# Substitutions in an antibody Fv against acylphosphatase

The target was an acylphosphatase from Rhizobiaceae.

Target sequence: MTAKADQMTVGFTFSGRLEPQGFVAFAEHRAARLSLGLTIASCDRDRCRLTLSGPEALIDAFEMAVSLGPYDSIVLDVSRFQTDEDLPAKAAS

Starting Fv, with each chain numbered sequentially: VH: QITLKESGPTLVKPTQTLTLTCTVSGFSLENRPVHWIRQPPGKALEWLGVIWVLDIKDYNAAFMSRLTITKDNSKNQVVLTMNNMDPVDTATYYCARNGVTVPGLDYWGQGTLVTVSS VL: DIQMTQSPSSLSASVGDRVTITCKASQDILKFVAWYQQKPGKAPKLLIYDASTRATGVPDRFSGSGYGTDFTFTISSLQPEDIATYFCQQYLSSEYTFGQGTKLEIK

The predicted pose of the binder on its target:
């Protein structure tokens, strides 16, 4: 399988009324299930800032799940930006 | 090839406003946040604030009444402005960035010492 | 904000010794701790992130562990070039905070 096409890295700010421990756990679980690379820069009660690496369709699925899914958090806004400049090469295995 | 460099005055009188510029190279401010951190001589690092990609800013609550961070993406510059300087603000001031897949502050400037005295 | 309490504040050890530095967070920060090395007159250098992951190019003798509130940084066999001040830093909160530092000297 040589499919590495359409790899991208997207930054997100999820804003609202967050419970940080539960929100992080939910985000990590979803990223793992979708085989996305997740990096969390911060997550407090107001905002979670993170980046995801992987296929765009799976990144879109992550965004939808996190915006709607966490039981103890309310997401009121999502900001998204592309960060694929100077990305580390995804390791081939 | 990724660099950050702080520039500005090295001596400031009490009550004056400090303006420092961080000039970045090897990455785009459209893609990375930049932080300001200071370190008084012989003391711990003190986080001052960050400017995020979409111009969202977070400041250390202890400094937010006198601290402003701005940027110009086209000039690769991040600017720290700190009002009403006091001798206790004497420190080395650093700018630093977050990594993409490496959380934390992966690249730092060399720092610039700012002395506040009469 | 989240306070990071680091101990010891200074430490003297011999080449080849195992050195351990601890950092305690004032609240649960999960794995979101980084460790930095700062040599005199230089900017800090990132060594460890996510509690236990070494940054690229960092020698194997540097390691970290912990989760929640208690974190440990270890140098397995101290080398002369390891003379520095070491800092922990939390990044769960957007208001980053650092430990007060541990100055490491060679006997």
């Amino acid at each position: 399988m040589t499919a590495k096409a359409d790899q991208m890295t997207v930054g997100f700010t999820f804003s609202g009324r967050l419970e940080p421990q539960g929100f992080v756990a939910f985000a990590e679980h979803r990223a793992a299930r979708l085989s996305l690379g997740l990096t969390i820069a911060s997550c407090d009660r107001d905002r979670c800032r993170l980046t995801l690496s992987g296929p765009e369709a799976l990144i879109d699925a992550f965004e939808m799940a996190v915006s709607l899914g966490p039981y103890d958090s309310i997401v009121l806004d999502v900001s998204r930006f592309q960060t694929d400049e100077d990305l580390p090469a995804k390791a081939a295995s | 090839q990724i660099t950050l460099k702080e520039s500005g005055p090295t001596l400031v009188k009490p009550t004056q406003t400090l303006t420092l510029t961080c000039t970045v190279s090897g990455f785009s401010l459209e893609n990375r946040p930049v932080h300001w951190i200071r370190q008084p001589p012989g003391k711990a690092l003190e986080w001052l604030g960050v400017i995020w990609v979409l111009d969202i800013k977070d400041y250390n609550a202890a400094f937010m009444s006198r601290l402003t961070i701005t940027k110009d993406n086209s000039k690769n510059q991040v600017v720290l402005t700190m009002n009403n300087m006091d001798p206790v603000d004497t420190a080395t001031y650093y700018c630093a960035r977050n990594g993409v897949t490496v959380p934390g502050l992966d690249y730092w400037g060399q720092g610039t010492l700012v002395t506040v005295s009469s | 904000d989240i306070q990071m309490t680091q101990s010891p504040s200074s430490l003297s050890a011999s080449v080849g010794d195992r050195v351990t530095i601890t950092c305690k967070a004032s609240q649960d920060i999960l794995k979101f701790v980084a460790w930095y090395q700062q040599k005199p007159g230089k900017a800090p250098k990132l060594l460890i992130y996510d509690a236990s992951t070494r940054a690229t190019g960092v020698p194997d003798r540097f390691s970290g562990s912990g989760y929640g509130t208690d974190f440990t940084f270890t140098i397995s066999s101290l080398q002369p070039e390891d003379i520095a001040t070491y800092f922990c830093q939390q990044y769960l909160s957007s208001e980053y905070t650092f430990g007060q530092g541990t100055k490491l000297e060679i006997k």

All structures and effects on binding described here were computed predictions, and none was measured in a laboratory.

## 1. Light F32L

Light F32L, in CDR-L1, was predicted to bind better than the starting design and became the incumbent. The phenylalanine had rested against target Val24 and Ile40, whereas leucine kept only Ile40. Elsewhere, light Asp28 and Leu92 settled against target Gln21, and light Ser93 gained a hydrogen bond to target Asp44. The smaller side chain may have let the light chain seat more closely.

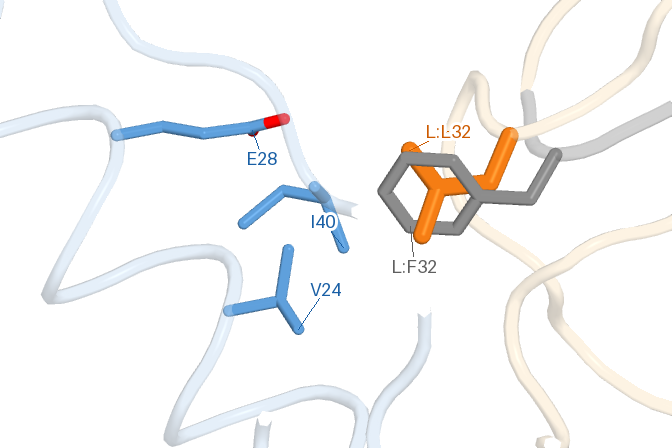
Light F32L, with the old side chain in gray, the new one in orange, and target Val24, Glu28 and Ile40 in blue. Dashes in these pictures mark polar contacts in a single prediction; some don't hold up in repeat predictions, and the text doesn't count them.

## 2. Light D28Q

With light D28Q, also in CDR-L1, the Fv was predicted to bind far worse than the incumbent. Glutamine preserved the backbone hydrogen bond to target Gln21 but lost the aspartate's close packing against that helix residue. Its extra length or missing charge may have mattered, although the contact change was modest for so large a decline.

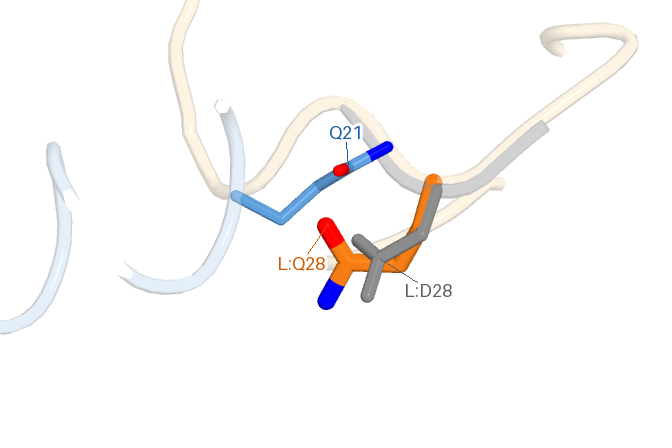
Light D28Q beside target Gln21.

## 3. Heavy N31Q and V53W

The variant pairing heavy N31Q in CDR-H1 with heavy V53W in CDR-H2 was predicted to bind better, and both substitutions were kept. Heavy Gln31 stayed against target Thr83, without the earlier backbone hydrogen bond. Where valine had reached only target Phe81, tryptophan also covered Arg49 and Thr51. Heavy Trp52 gained contact with target Ser42, and heavy Val100 with target Thr83. A broad indole plausibly suited this strand surface, though neither substitution was tested alone.

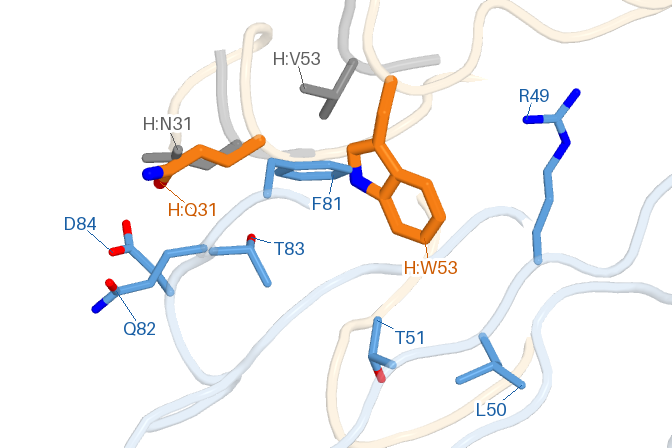
Heavy N31Q and V53W with target Arg49, Thr51, Phe81 and Thr83.

## 4. Heavy R97Y and light K31R

Heavy R97Y and light K31R together made predicted binding far worse. In CDR-H3, heavy Arg97 had formed a salt bridge with target Asp86, which the neutral tyrosine only grazed. Light Arg31 turned a marginal contact with target Glu28 into a salt bridge, while heavy Trp52 lost its packing against target Ser42. The new ion pair apparently could not make up for the losses on the heavy chain.

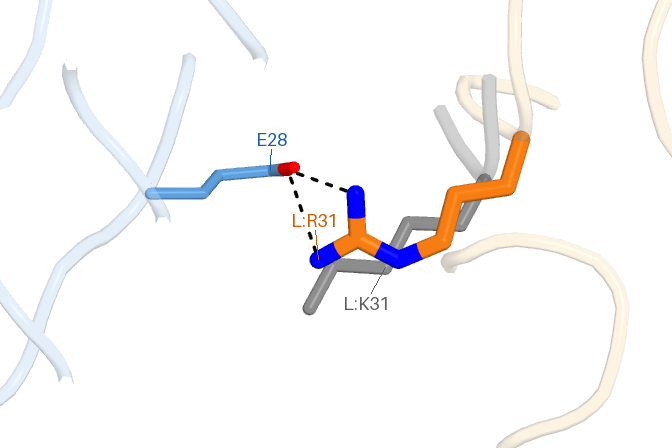
Light K31R beside target Glu28.

## 5. Heavy W53P and D58G

An Fv carrying heavy W53P and D58G was predicted to bind far worse. In the incumbent, heavy Trp53 lay across target Arg49, Thr51 and Phe81, and heavy Asp58 formed a salt bridge with the same arginine. The variant could not be placed reliably on the target, so its contacts were unknown. Besides removing a ring and a charge, proline and glycine may have changed the shape of CDR-H2.

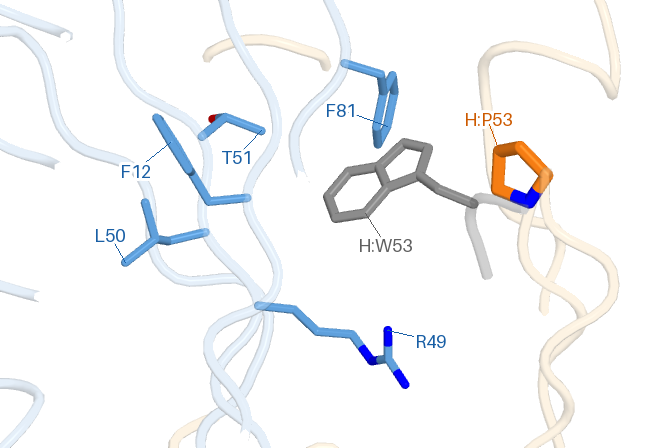
Heavy W53P, laid onto the earlier design's pose, with target Phe12, Arg49, Leu50, Thr51 and Phe81.

## 6. Heavy G99H

Heavy G99H, in CDR-H3, was predicted to bind worse. Glycine had brushed target Asp86, but histidine found no lasting partner. Heavy Trp53, Leu54 and Val100 picked up contacts with target Gly11, Phe81 and Thr9, respectively, while heavy Trp52 lost target Ser42. The added bulk seemed to shift the interface without improving its fit.

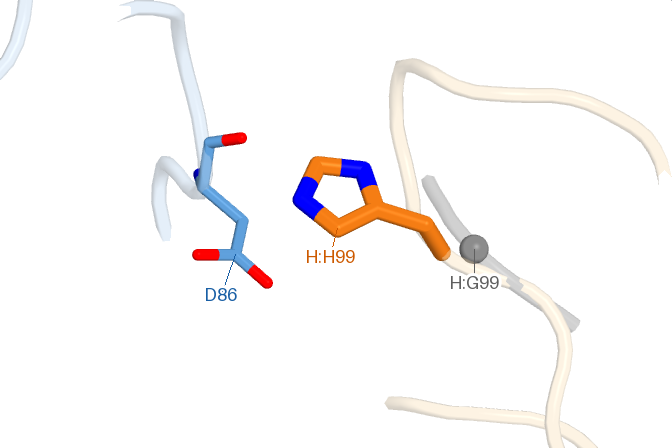
Heavy G99H near target Asp86.

## 7. Heavy Q31D and D58N

Predicted binding was far worse with heavy Q31D and D58N. Heavy Gln31 had leaned on target Thr83 and heavy Asp58 had paired with target Arg49, but the variant gave no dependable binding geometry. Neutralizing the aspartate could have weakened that pairing, and the new carboxylate could have been repelled by the target's acidic loop around Asp84. The two effects could not be separated.

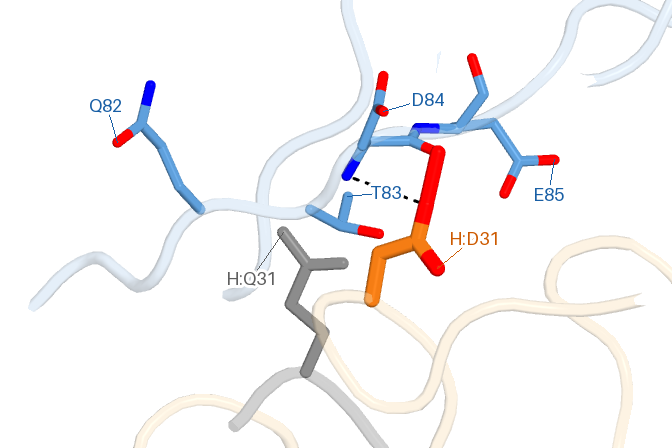
Heavy Q31D with target Gln82, Thr83, Asp84 and Glu85.

## 8. Heavy E30T

Heavy E30T left predicted binding essentially unchanged and was not retained. Neither glutamate nor threonine made persistent contact with the target from this CDR-H1 position, which probably explained why the change in charge and size was tolerated.

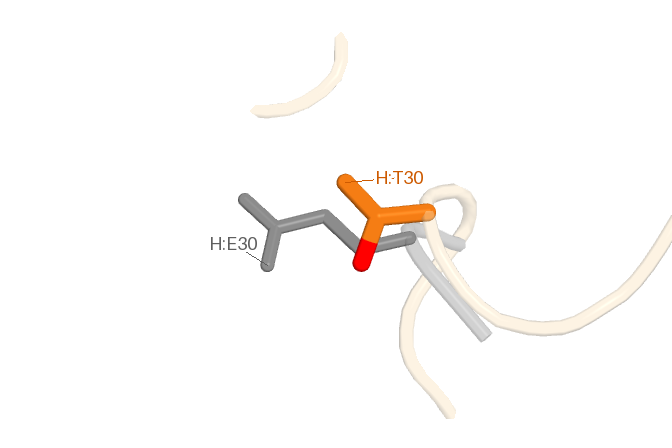
Heavy E30T, with no target residue close enough to be drawn.

## 9. Heavy G99K

The heavy G99K variant was predicted to bind far worse. Lysine exchanged glycine's glancing contact with target Asp86 for an equally faint one with Glu85, forming no salt bridge. Heavy Arg32 gained packing against target Glu85 and heavy Trp53 against target Gly11, but heavy Trp52 and Val100 lost target Ser42 and Thr83, respectively. Together with the histidine result, this suggested a need for glycine's small size or backbone freedom.

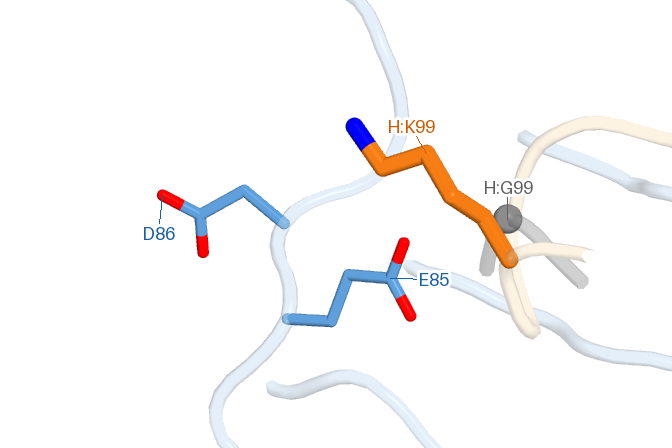
Heavy G99K near target Glu85 and Asp86.

## 10. Heavy P103L

Heavy P103L, further along CDR-H3, was predicted to bind far worse. Proline had sat against target Thr39, and with leucine no trustworthy arrangement of the complex emerged. Both residues are nonpolar, so the loss more likely reflected proline's compact shape or its restraint of the loop backbone.

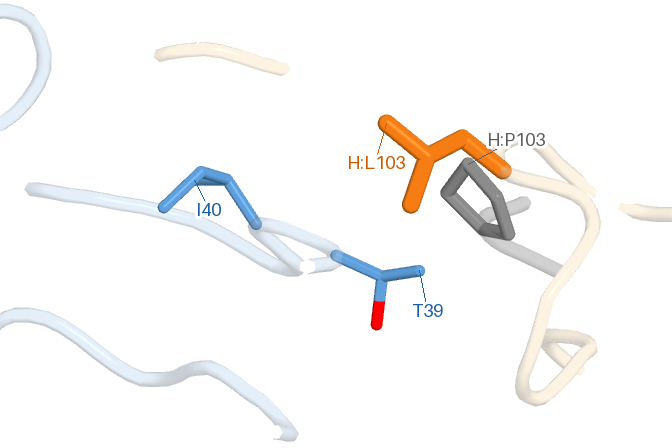
Heavy P103L with target Thr39 and Ile40.

## 11. Heavy W53V and light L92M

Combining heavy W53V with light L92M gave an Fv predicted to bind worse. Valine kept target Phe81 but gave up Arg49 and Thr51. Heavy Trp52 also lost target Ser42, although heavy Leu54 reached target Phe81. In CDR-L3, methionine preserved leucine's contact with target Gln21 and its backbone hydrogen bond with Cys43, and added target Pro20. The missing indole therefore seemed the likelier cause.

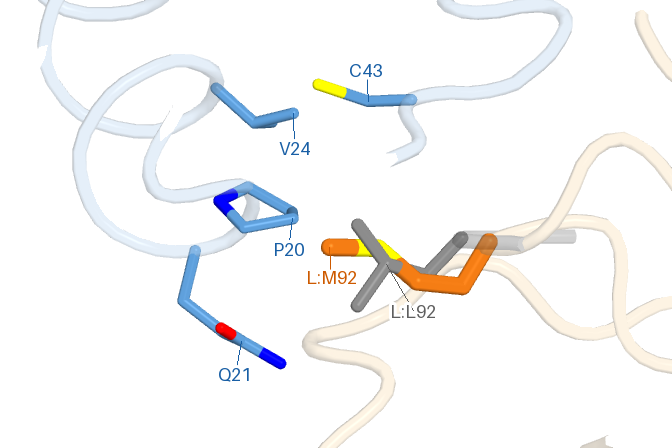
Light L92M with target Pro20, Gln21, Val24 and Cys43.

## 12. Light Y91S

Light Y91S, in CDR-L3, was predicted to bind worse. Tyrosine had only skimmed target Ile40, Ala41 and Ser42, and serine did likewise while also brushing Cys43. These contacts explained little. Heavy Val100 lost its packing against target Thr83, so the ring may have helped to support the neighboring loops.

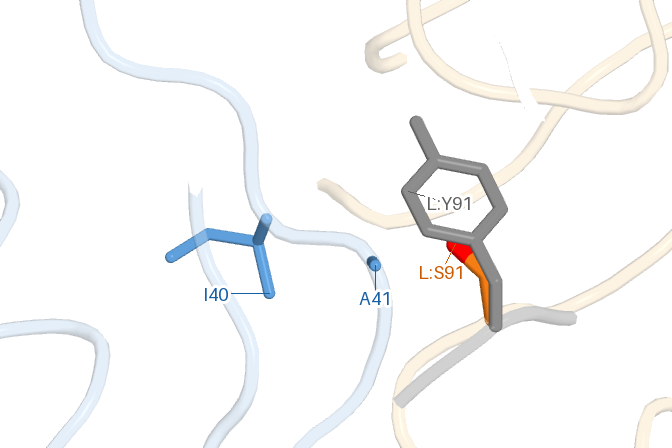
Light Y91S with target Ile40 and Ala41.

## 13. Heavy Q31N and W53L

With heavy Q31N and W53L, predicted binding was far worse. Heavy Asn31 met target Leu87 in place of Thr83, and leucine, like valine before it, held target Phe81 but not Arg49 or Thr51. Heavy Trp52 and Val100 also lost packing against target Ser42 and Thr51, respectively. An aliphatic side chain again appeared unable to cover the surface that tryptophan had spanned, though the asparagine may have contributed.

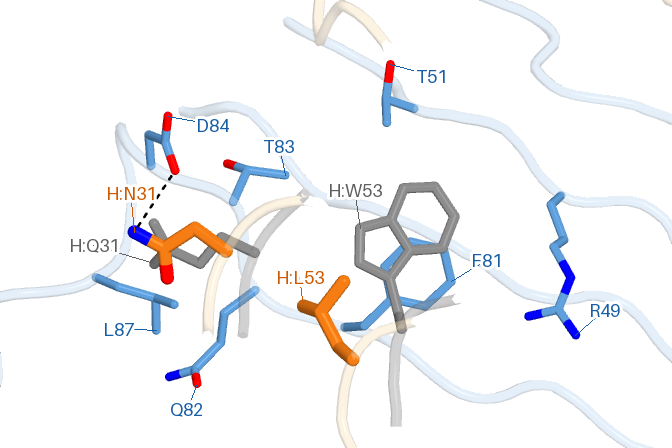
Heavy Q31N and W53L with target Arg49, Thr51, Phe81, Thr83 and Leu87.

## 14. Heavy I56Q and T101S

The heavy I56Q and T101S variant was predicted to bind about as well as the incumbent, which stayed in place. Glutamine turned a faint CDR-H2 contact with target Arg49 into a hydrogen bond. In CDR-H3, serine kept the backbone hydrogen bond to target Asp86 but lost the one to Thr39. Heavy Arg32 gained a hydrogen bond to the backbone of target Asp84, and heavy Trp53 gained one to target Thr13, while heavy Val100 lost target Thr83. Gains and losses seemed to cancel.

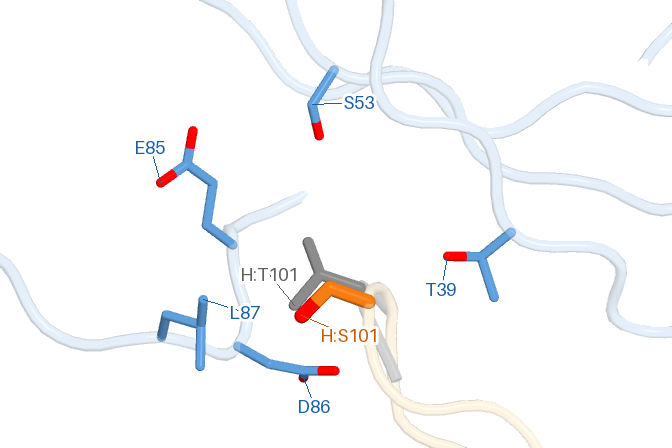
Heavy T101S with target Thr39, Ser53, Glu85, Asp86 and Leu87.

## 15. Heavy T101L and light S93H

Heavy T101L together with light S93H was predicted to bind worse. Leucine retained the backbone hydrogen bond to target Thr39 but not the one to Asp86. Histidine replaced serine's hydrogen bond to target Asp44 with loose contacts to Pro20, Ser42, Cys43 and Asp44. Heavy Val100 gained target Thr9, apparently too little to offset the lost polar interactions.

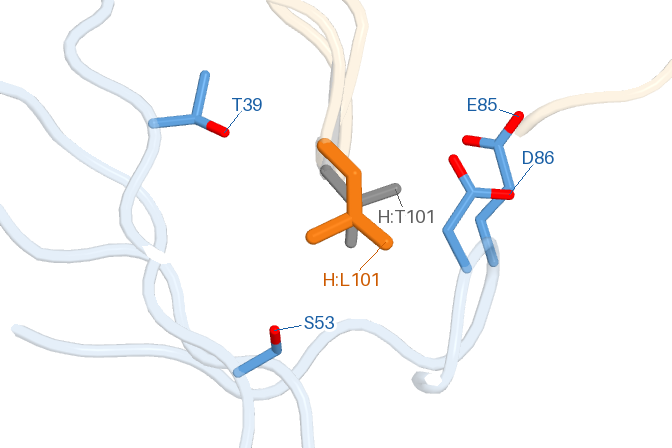
Heavy T101L with target Thr39, Ser53, Glu85 and Asp86.

## 16. Heavy Q31N and L54D

The Fv with heavy Q31N and L54D was predicted to bind better and became the incumbent. Heavy Leu54 had scarcely reached target Ser79, whereas aspartate formed a hydrogen bond to target Thr13 and a salt bridge with Arg49. Heavy Asn31 kept target Thr83 and added Phe81. Heavy Trp53 gained a hydrogen bond to target Thr13 and contact with Leu50, and heavy Ile56 met target Arg47. The carboxylate's fit to this polar, basic patch was a plausible cause, although it was not isolated.

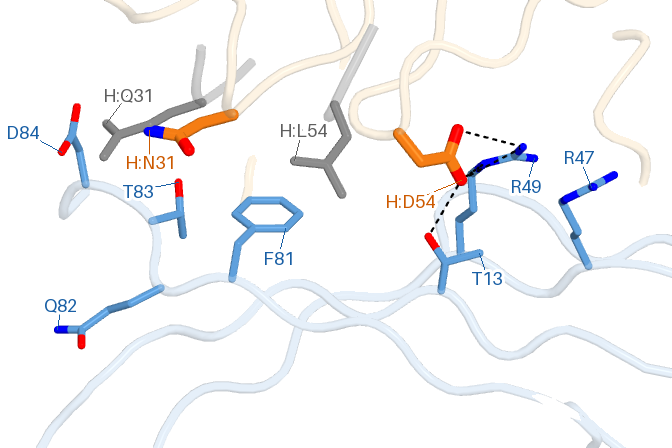
Heavy Q31N and L54D with target Thr13, Arg47, Arg49, Phe81 and Thr83.

## What the predictions favored

The best design was the incumbent from trial 16, predicted to bind far better than the start and with a confidently modelled interface. It carried light F32L, heavy V53W and heavy L54D, heavy position 31 having returned to asparagine.

Final Fv: VH: QITLKESGPTLVKPTQTLTLTCTVSGFSLENRPVHWIRQPPGKALEWLGVIWWDDIKDYNAAFMSRLTITKDNSKNQVVLTMNNMDPVDTATYYCARNGVTVPGLDYWGQGTLVTVSS VL: DIQMTQSPSSLSASVGDRVTITCKASQDILKLVAWYQQKPGKAPKLLIYDASTRATGVPDRFSGSGYGTDFTFTISSLQPEDIATYFCQQYLSSEYTFGQGTKLEIK

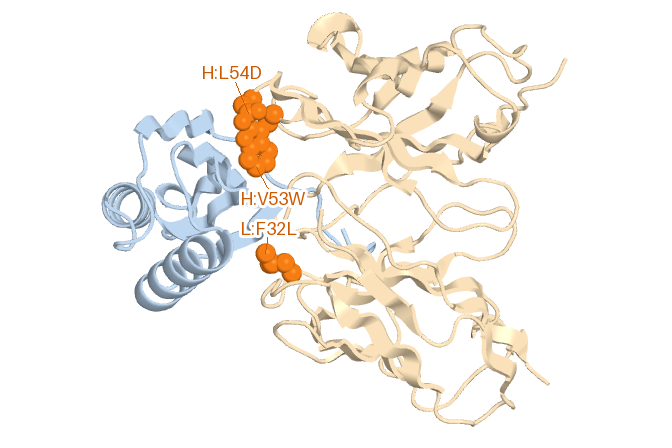
The whole final complex, with the target in pale blue, the binder in pale orange and the side chains that differ from the start as orange spheres.

On the target's strands, the predictions favored a broad aromatic residue at heavy 53, spanning target Arg49, Thr51 and Phe81, beside a short acidic residue at heavy 54 for target Thr13 and Arg49. Both preferences were inferred from paired substitutions. In CDR-H3, they favored glycine at heavy 99 and proline at heavy 103, around the backbone hydrogen bonds that heavy Val100 and Thr101 made to target Thr39.

On the light chain, they favored leucine over phenylalanine at 32 against target Ile40, aspartate at 28 against target Gln21, and tyrosine at 91. Light Leu92 paired its backbone with target Cys43, and the small hydroxyl side chains of light Ser93 and Ser94 bonded to target Asp44.

The predictions disfavored bulk at heavy 99, leucine at heavy 103, glutamine at light 28 and serine at light 91. Paired substitutions that shrank heavy Trp53, enlarged heavy Thr101 and light Ser93, or removed heavy Arg97 or Asp58 also fared poorly. The case for heavy Asp58 remained uncertain, since in the final design it lay near the like charge of target Asp44.